Target, the molybdopterin synthase sulfur carrier subunit: MKVLYFAWLRQKIGMSEESIDLPAHVSDVAGLLDWLSDRGPEFADALTHRQVIRVAVNQEHVTFDAPIKAGDEIALFPPVTGG

Starting nanobody, numbered sequentially along the chain: QVQLQESGGGLVQAGGSLRLSCAASERTLSRYDMGWFRQGPGKEREFAAAINRSGGSTYYADSVKGRFTISRDNDKNTVYLQMNSLKPDDTAVYYCAAIMIVRDSGGGPLLVYDYWGQGTQVTVSS

Co-folded model of the target and the binder:
């Protein structure tokens, strides 16, 4: 699984992207965000206010209850991107 | 991080053509959808063209459809904008951007901006 971090999320987390092995118990975006938040203080800080985070799964804008699987590309980005 | 550098701008007569290039500092450009944006004198920056990371899908503003063509060469880590039938209204600073094109159920695609180039001036004389 690949995770992409945009804008202030990238700045707080300190990376633009990473590859992770999806934990067996993680089945949706909300579960992934919880798991990422537990990795360290920079992740916890970046992911604290879920209302200002948008998510795309394989370039499709989805809600946090969307299912995910190994091999997916998950992008986290702020809501103020025009378009 | 990605650093983007545009080139190929200049002065051209109306009806002429220019080809802009955008080169990245690293070979990760294949990970990004790419876009060209422009800002005319006294105007806001506006979308001109976008291309997905595979090159299979292209998107154009109505003002440039049929005249501009976006393309990419991932082996050369470069994106191009071919501009034909140029008009004085095409005068602008043209910016390359690394973006993500996101499908949204509420309408057309969202463009998520990540990195911007420095810009290149295009001036079209009447």
């Amino acid at each position: 699984m690949k995770v992409l971090y945009f804008a202030w999320l990238r700045q707080k987390i300190g990376m633009s992207e990473e590859s992770i092995d999806l934990p067996a118990h993680v089945s949706d975006v909300a579960g992934l965000l919880d798991w990422l938040s537990d990795r360290g203080p920079e992740f916890a800080d970046a992911l604290t206010h879920r209302q200002v985070i948008r998510v795309a799964v394989n370039q499709e804008h989805v809600t946090f209850d969307a299912p995910i699987k190994a091999g997916d590309e998950i992008a986290l980005f702020p809501p103020v991107t025009g378009g | 991080q990605v650093q983007l550098q545009e080139s190929g701008g200049g002065l051209v007569q109306a009806g002429g053509s220019l080809r802009l290039s955008c080169a990245a500092s690293e070979r990760t450009l294949s990970r990004y959808d790419m876009g060209w944006f422009r800002q005319g004198p006294g105007k806001e920056r506006e979308f001109a063209a976008a291309i997905n990371r595979s090159g299979g899908s292209t998107y154009y503003a109505d003002s440039v459809k049929g005249r501009f063509t976006i393309s990419r060469d991932n082996d050369k880590n470069t994106v191009y904008l071919q501009m034909n039938s140029l008009k004085p209204d095409d005068t602008a600073v043209y910016y390359c951007a690394a973006i993500m094109i996101v499908r949204d159920s509420g309408g057309g695609p969202l463009l998520v901006y990540d990195y911007w180039g420095q810009g290149t001036q295009v001036t079209v004389s009447s």

All structures and effects described here come from computation, not experiment.

## Met100Asp

Problem: Should the binder substitution Met100Asp go into the affinity-maturation round?

Solution: No; it is predicted to undermine binding severely, so the starting design remains the running best. Met100, in CDR3, packs against the target's Phe6, Gln59, Ala75 and Phe77. Aspartate yields no reliable binding arrangement, probably because this largely nonpolar patch poorly accommodates a charge.

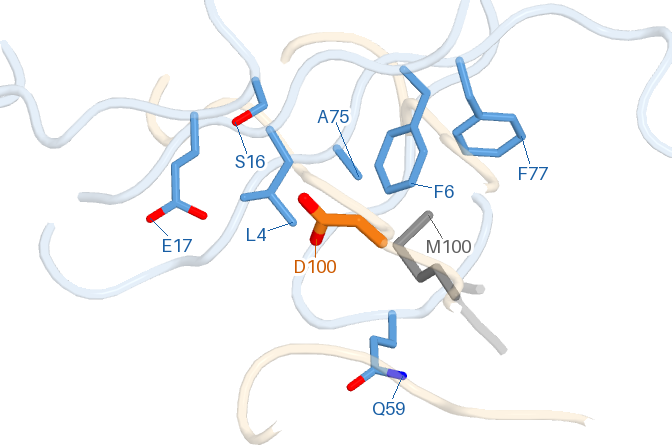
Met100Asp overlaid on the earlier pose, with the old side chain gray, the new orange, and target residues including Phe6 and Phe77 blue. In every panel, a dashed line is a polar contact in that particular model; only those that persist from model to model count as bonds in the text.

## Arg103Thr

Problem: Relative to the running best, is the Arg103Thr variant a tighter or looser binder?

Solution: Looser, by prediction, and it is dropped. Arg103, in CDR3, hydrogen-bonds to the target's Asn58 backbone and both packs and forms a salt bridge with Glu60. Threonine keeps only the backbone-to-backbone bonds with Gln59 and His61. The binder's Met100 also loses contact with target Phe77.

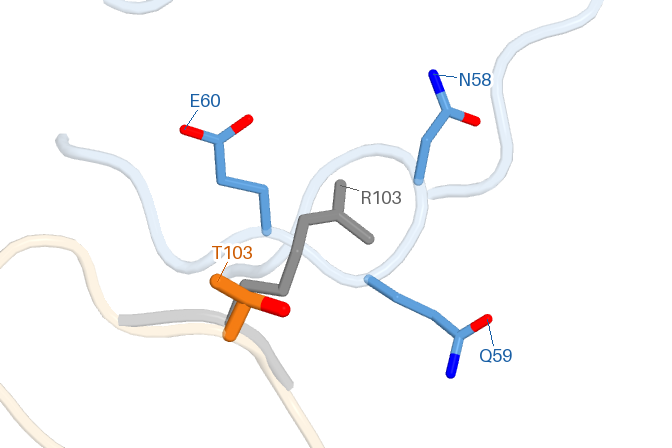
Arg103Thr beside target Asn58, Gln59 and Glu60.

## Arg31Lys

Problem: Does Arg31Lys disrupt association with the target?

Solution: No, predicted association is essentially unaffected, and arginine stays. Either positive side chain at this CDR1 position forms a salt bridge with the target's Glu17.

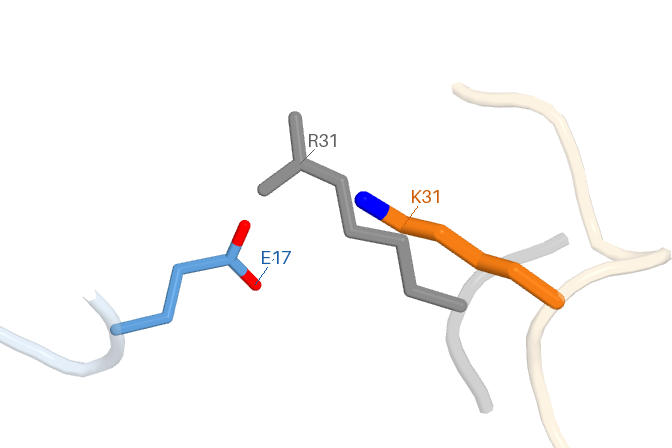
Arg31Lys beside target Glu17.

## Met100Arg + Val112Phe

Problem: Would the Met100Arg + Val112Phe variant bind better or worse than the running best?

Solution: Far worse, in the model, and neither substitution is kept. Both original CDR3 residues rest against the target's Phe6 and Phe77, whereas the variant cannot be placed with confidence. Burying a charge or crowding those rings could be responsible, but the effects cannot be separated.

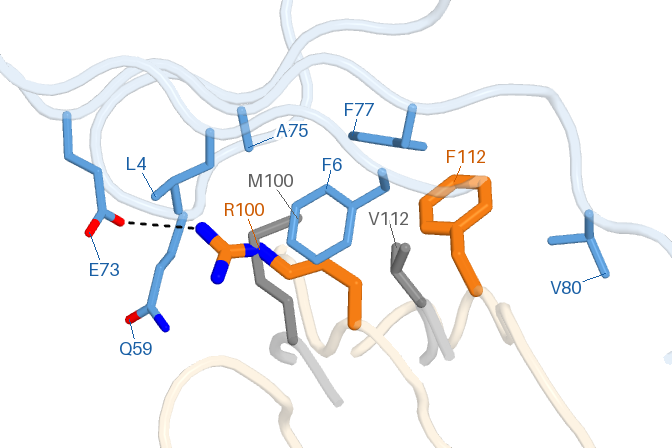
Met100Arg + Val112Phe near target Phe6, Ala75 and Phe77.

## Val102Met

Problem: Would Val102Met strengthen the binder's grip?

Solution: No, the predicted grip weakens greatly, so valine stays. Val102, in CDR3, nestles against the target's Ala56, Glu60 and His61. Methionine is also nonpolar, yet gives no dependable complex, suggesting that shape matters here.

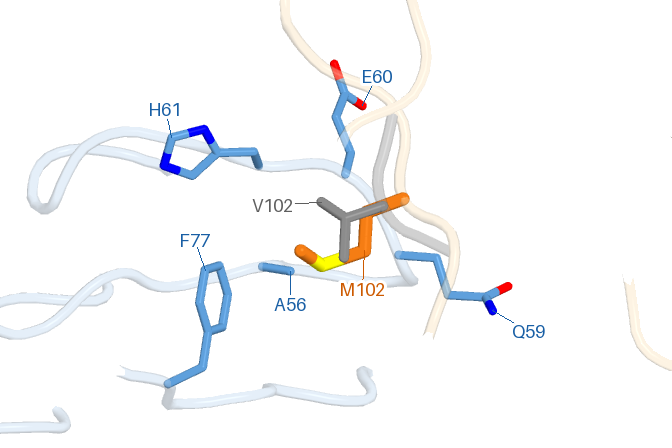
Val102Met near target Ala56, Glu60 and His61.

## Val102Lys

Problem: Should Val102Lys go into the affinity-maturation round?

Solution: No; it is expected to damage binding badly. Although the target's Glu60 offers an opposite charge, no credible arrangement replaces valine's packing. A long, charged chain probably fits poorly where a compact one sat.

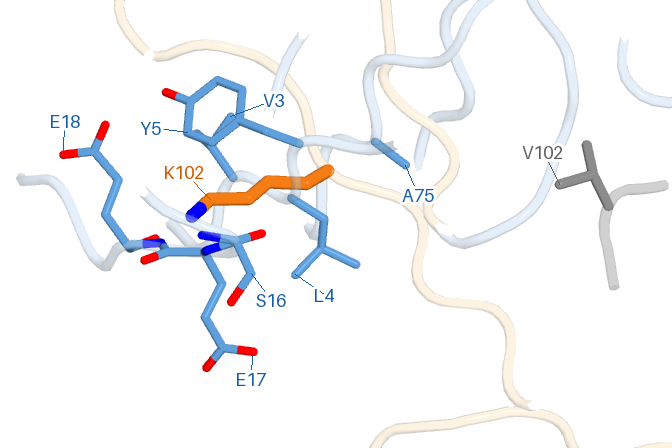
Val102Lys overlaid on the earlier pose, with target Leu4, Tyr5 and Glu17 among the residues drawn.

## Arg103Lys

Problem: Is the Arg103Lys variant a tighter or looser binder than the running best?

Solution: Neither; predicted affinity is about the same, and arginine stays. Like threonine, lysine keeps only the backbone bonds to the target's Gln59 and His61. Losing the Glu60 salt bridge therefore cannot alone explain threonine's decline. Length or positive charge near this acidic loop may be what counts.

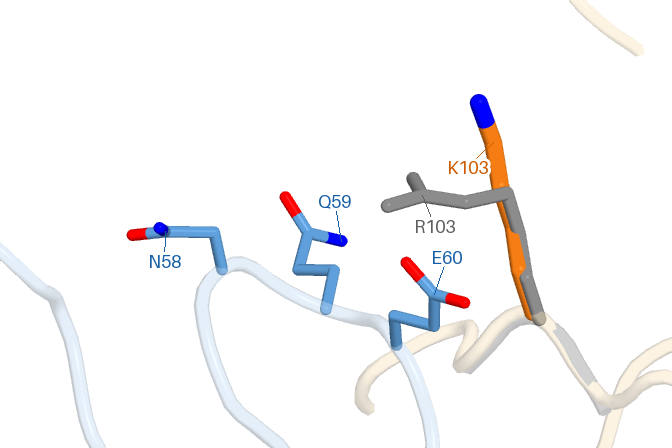
Arg103Lys beside target Asn58, Gln59 and Glu60.

## Leu110Glu

Problem: Does Leu110Glu disrupt association with the target?

Solution: Yes, modelled association is severely disrupted, and leucine stays. Leu110, in CDR3, leans on the target's His61. Glutamate leaves the binder's placement uncertain, perhaps because a charged group prefers water to this packed position.

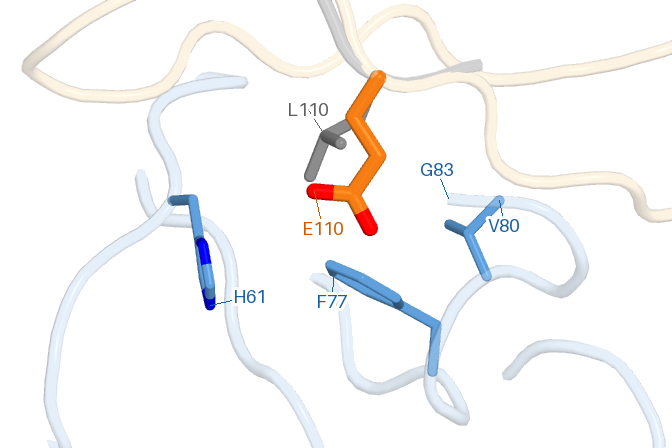
Leu110Glu near target His61, Phe77 and Val80.

## Asp114Leu

Problem: Would the Asp114Leu variant bind better or worse than the running best?

Solution: Much worse, by prediction, and it is discarded. Asp114, in CDR3, packs against the target's Phe6 and forms a salt bridge with Arg10 on a helix. Leucine cannot pair with that charge, which may explain why no convincing complex emerges.

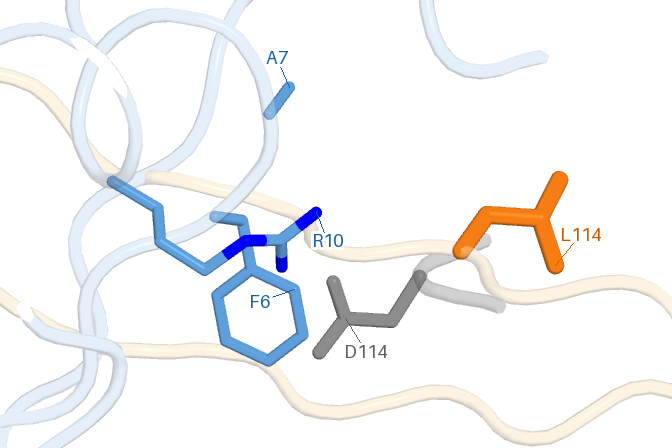
Asp114Leu overlaid on the earlier pose, near target Phe6 and Arg10.

## Val102Pro

Problem: Would Val102Pro strengthen the binder's grip?

Solution: No, the computed grip is far weaker, and valine stays. Its packing on the target's Ala56, Glu60 and His61 gives way to an uncertain arrangement. Proline is compact, but may distort the backbone between binder residues 101 and 103, which both hydrogen-bond to the target.

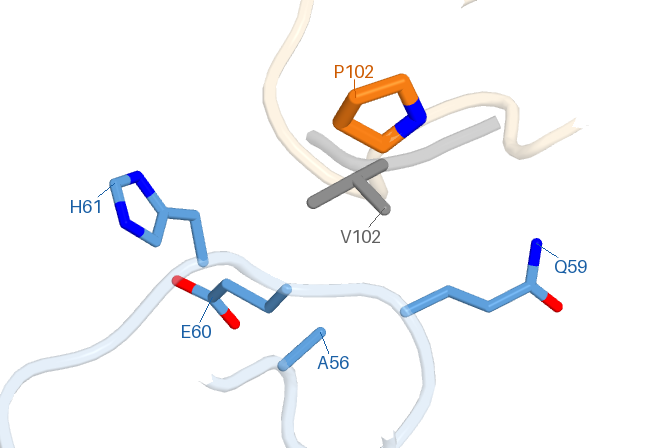
Val102Pro overlaid on the earlier pose, near target Ala56, Glu60 and His61.

## Ile101Asn + Val102Tyr

Problem: Should Ile101Asn + Val102Tyr go into the affinity-maturation round?

Solution: No; the pair is predicted to undermine binding heavily. In CDR3, Ile101 makes a backbone hydrogen bond to the target's Gln59, next to Val102's packing site. The variant has no trustworthy placement. Tyrosine's bulk would fit the pattern at position 102, but asparagine may also contribute.

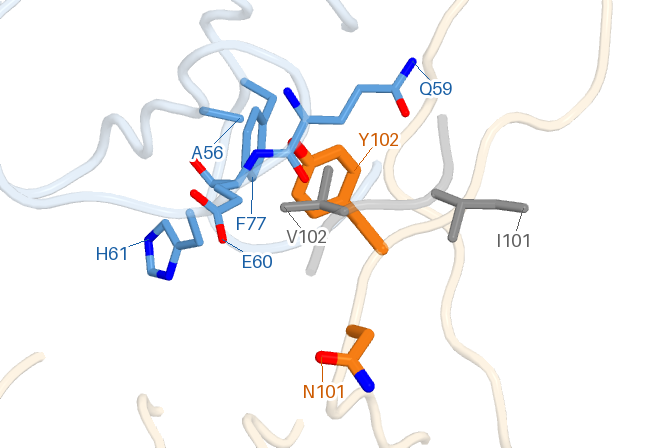
Ile101Asn + Val102Tyr near target Ala56, Gln59 and His61.

## Pro109Ile

Problem: Is the Pro109Ile variant a tighter or looser binder than the running best?

Solution: Tighter, by prediction, and it becomes the running best. Pro109, in CDR3, only grazes the target's Gly83, and isoleucine makes no consistent target contact. Meanwhile, binder Arg53 loses its salt bridge to target Glu73, and binder Arg31 approaches the like-charged target Lys2. These contacts do not explain the gain; altered loop flexibility is one possibility.

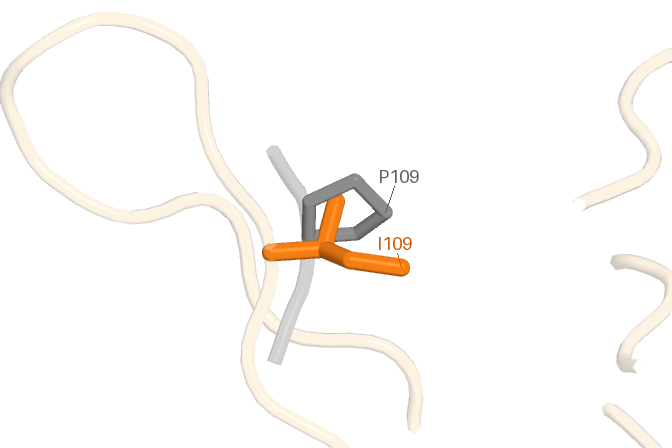
Pro109Ile, with no target residue near enough to draw.

## Asp33Glu

Problem: Does Asp33Glu disrupt association with the target?

Solution: Yes, predicted association suffers greatly, so aspartate stays. Asp33, in CDR1, hydrogen-bonds to the target's Gln59. Glutamate keeps the charge but adds a carbon, and the complex becomes uncertain, suggesting that reach is critical.

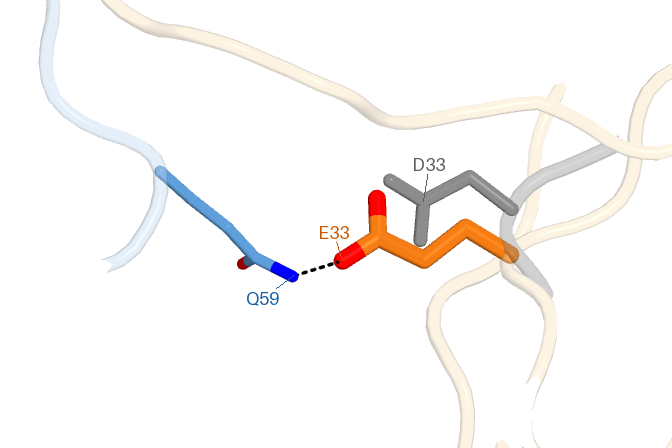
Asp33Glu beside target Gln59.

## Asp33Tyr

Problem: Would the Asp33Tyr variant bind better or worse than the running best?

Solution: Far worse, as modelled, and it is set aside. Tyrosine can form hydrogen bonds, but no reliable arrangement preserves aspartate's link to the target's Gln59. Like glutamate, it may be too long.

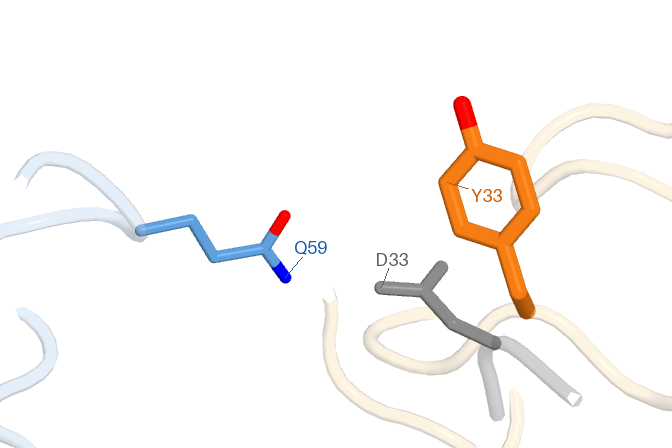
Asp33Tyr beside target Gln59.

## Met100Tyr

Problem: Would Met100Tyr strengthen the binder's grip?

Solution: Yes, it strengthens predicted binding and joins Pro109Ile in the running best. Before this substitution, Met100 packs against the target's Phe6, Gln59 and Ala75. Tyrosine keeps these contacts, extends to Leu4 and Glu73, and hydrogen-bonds to Glu73. Its ring plausibly covers the nonpolar strand surface while its hydroxyl suits the acidic edge. Binder Val102 also trades contact with target Glu60 for Phe77.

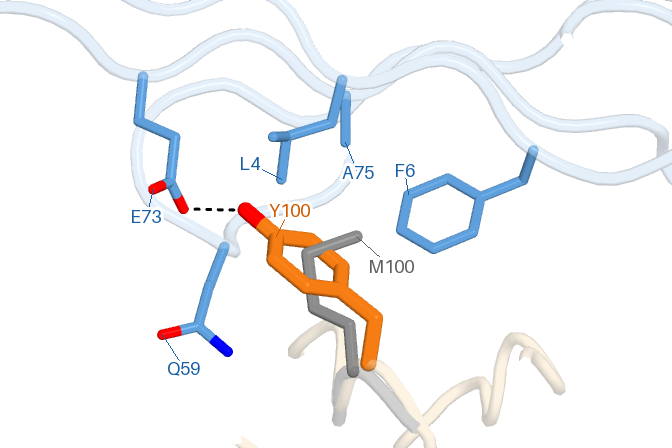
Met100Tyr among target Leu4, Phe6, Gln59, Glu73 and Ala75.

## Asp104Leu + Tyr113Phe

Problem: Should Asp104Leu + Tyr113Phe go into the affinity-maturation round?

Solution: Yes; the pair is predicted to boost binding, and both CDR3 substitutions are kept. Asp104 hydrogen-bonds to the target's His61, whereas leucine packs against it, and binder Leu110 loses its own His61 contact. Tyr113 brushes the target's Phe6 and Thr81, while phenylalanine brushes only Phe6. Nonpolar cover for the histidine ring may help, but neither substitution is tested alone.

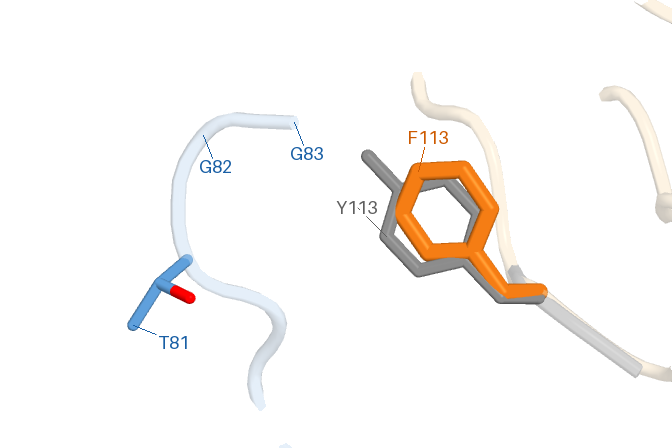
Tyr113Phe near target Thr81, Gly82 and Gly83.

## What the predictions favor

The overall best design carries Met100Tyr + Asp104Leu + Pro109Ile + Tyr113Phe. Its predicted binding is far better than the starting design's, with moderate confidence in the modelled interface.

Final sequence: QVQLQESGGGLVQAGGSLRLSCAASERTLSRYDMGWFRQGPGKEREFAAAINRSGGSTYYADSVKGRFTISRDNDKNTVYLQMNSLKPDDTAVYYCAAIYIVRLSGGGILLVFDYWGQGTQVTVSS

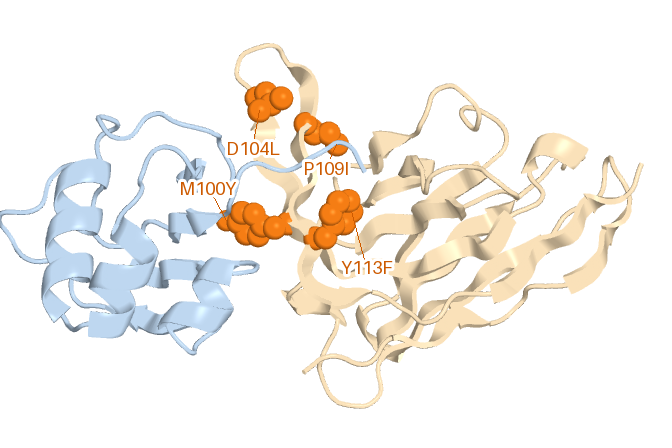
The final complex, with the target pale blue, the binder pale orange and the substituted side chains as orange spheres.

The predictions favor a CDR3 that covers the target's nonpolar strand surface. Binder position 100 suits an aromatic ring with a polar tip, spanning target Leu4, Phe6 and Ala75 and bonding to Glu73. Position 102 favors compact, branched valine against target Ala56, His61 and Phe77. Binder Val112 covers target Phe6 and Phe77, Leu110 now rests on Phe77 and Val80, and Leu104 packs on His61. Isoleucine is favored over proline at binder position 109, for unclear reasons.

Polar contacts surround this core. The binder's backbone at 101 and 103 bonds to the target's Gln59–His61 loop, with a long, positive side chain preferred at 103. Short Asp33 meets target Gln59, Asp114 pairs with target Arg10, and either arginine or lysine at 31 pairs with target Glu17. Binder Arg53 again bridges to target Glu73 in the final model.

The predictions argue against charged replacements at binder positions 100, 102 and 110, longer side chains at 33 or 102, proline at 102, threonine at 103, and a nonpolar replacement for Asp114.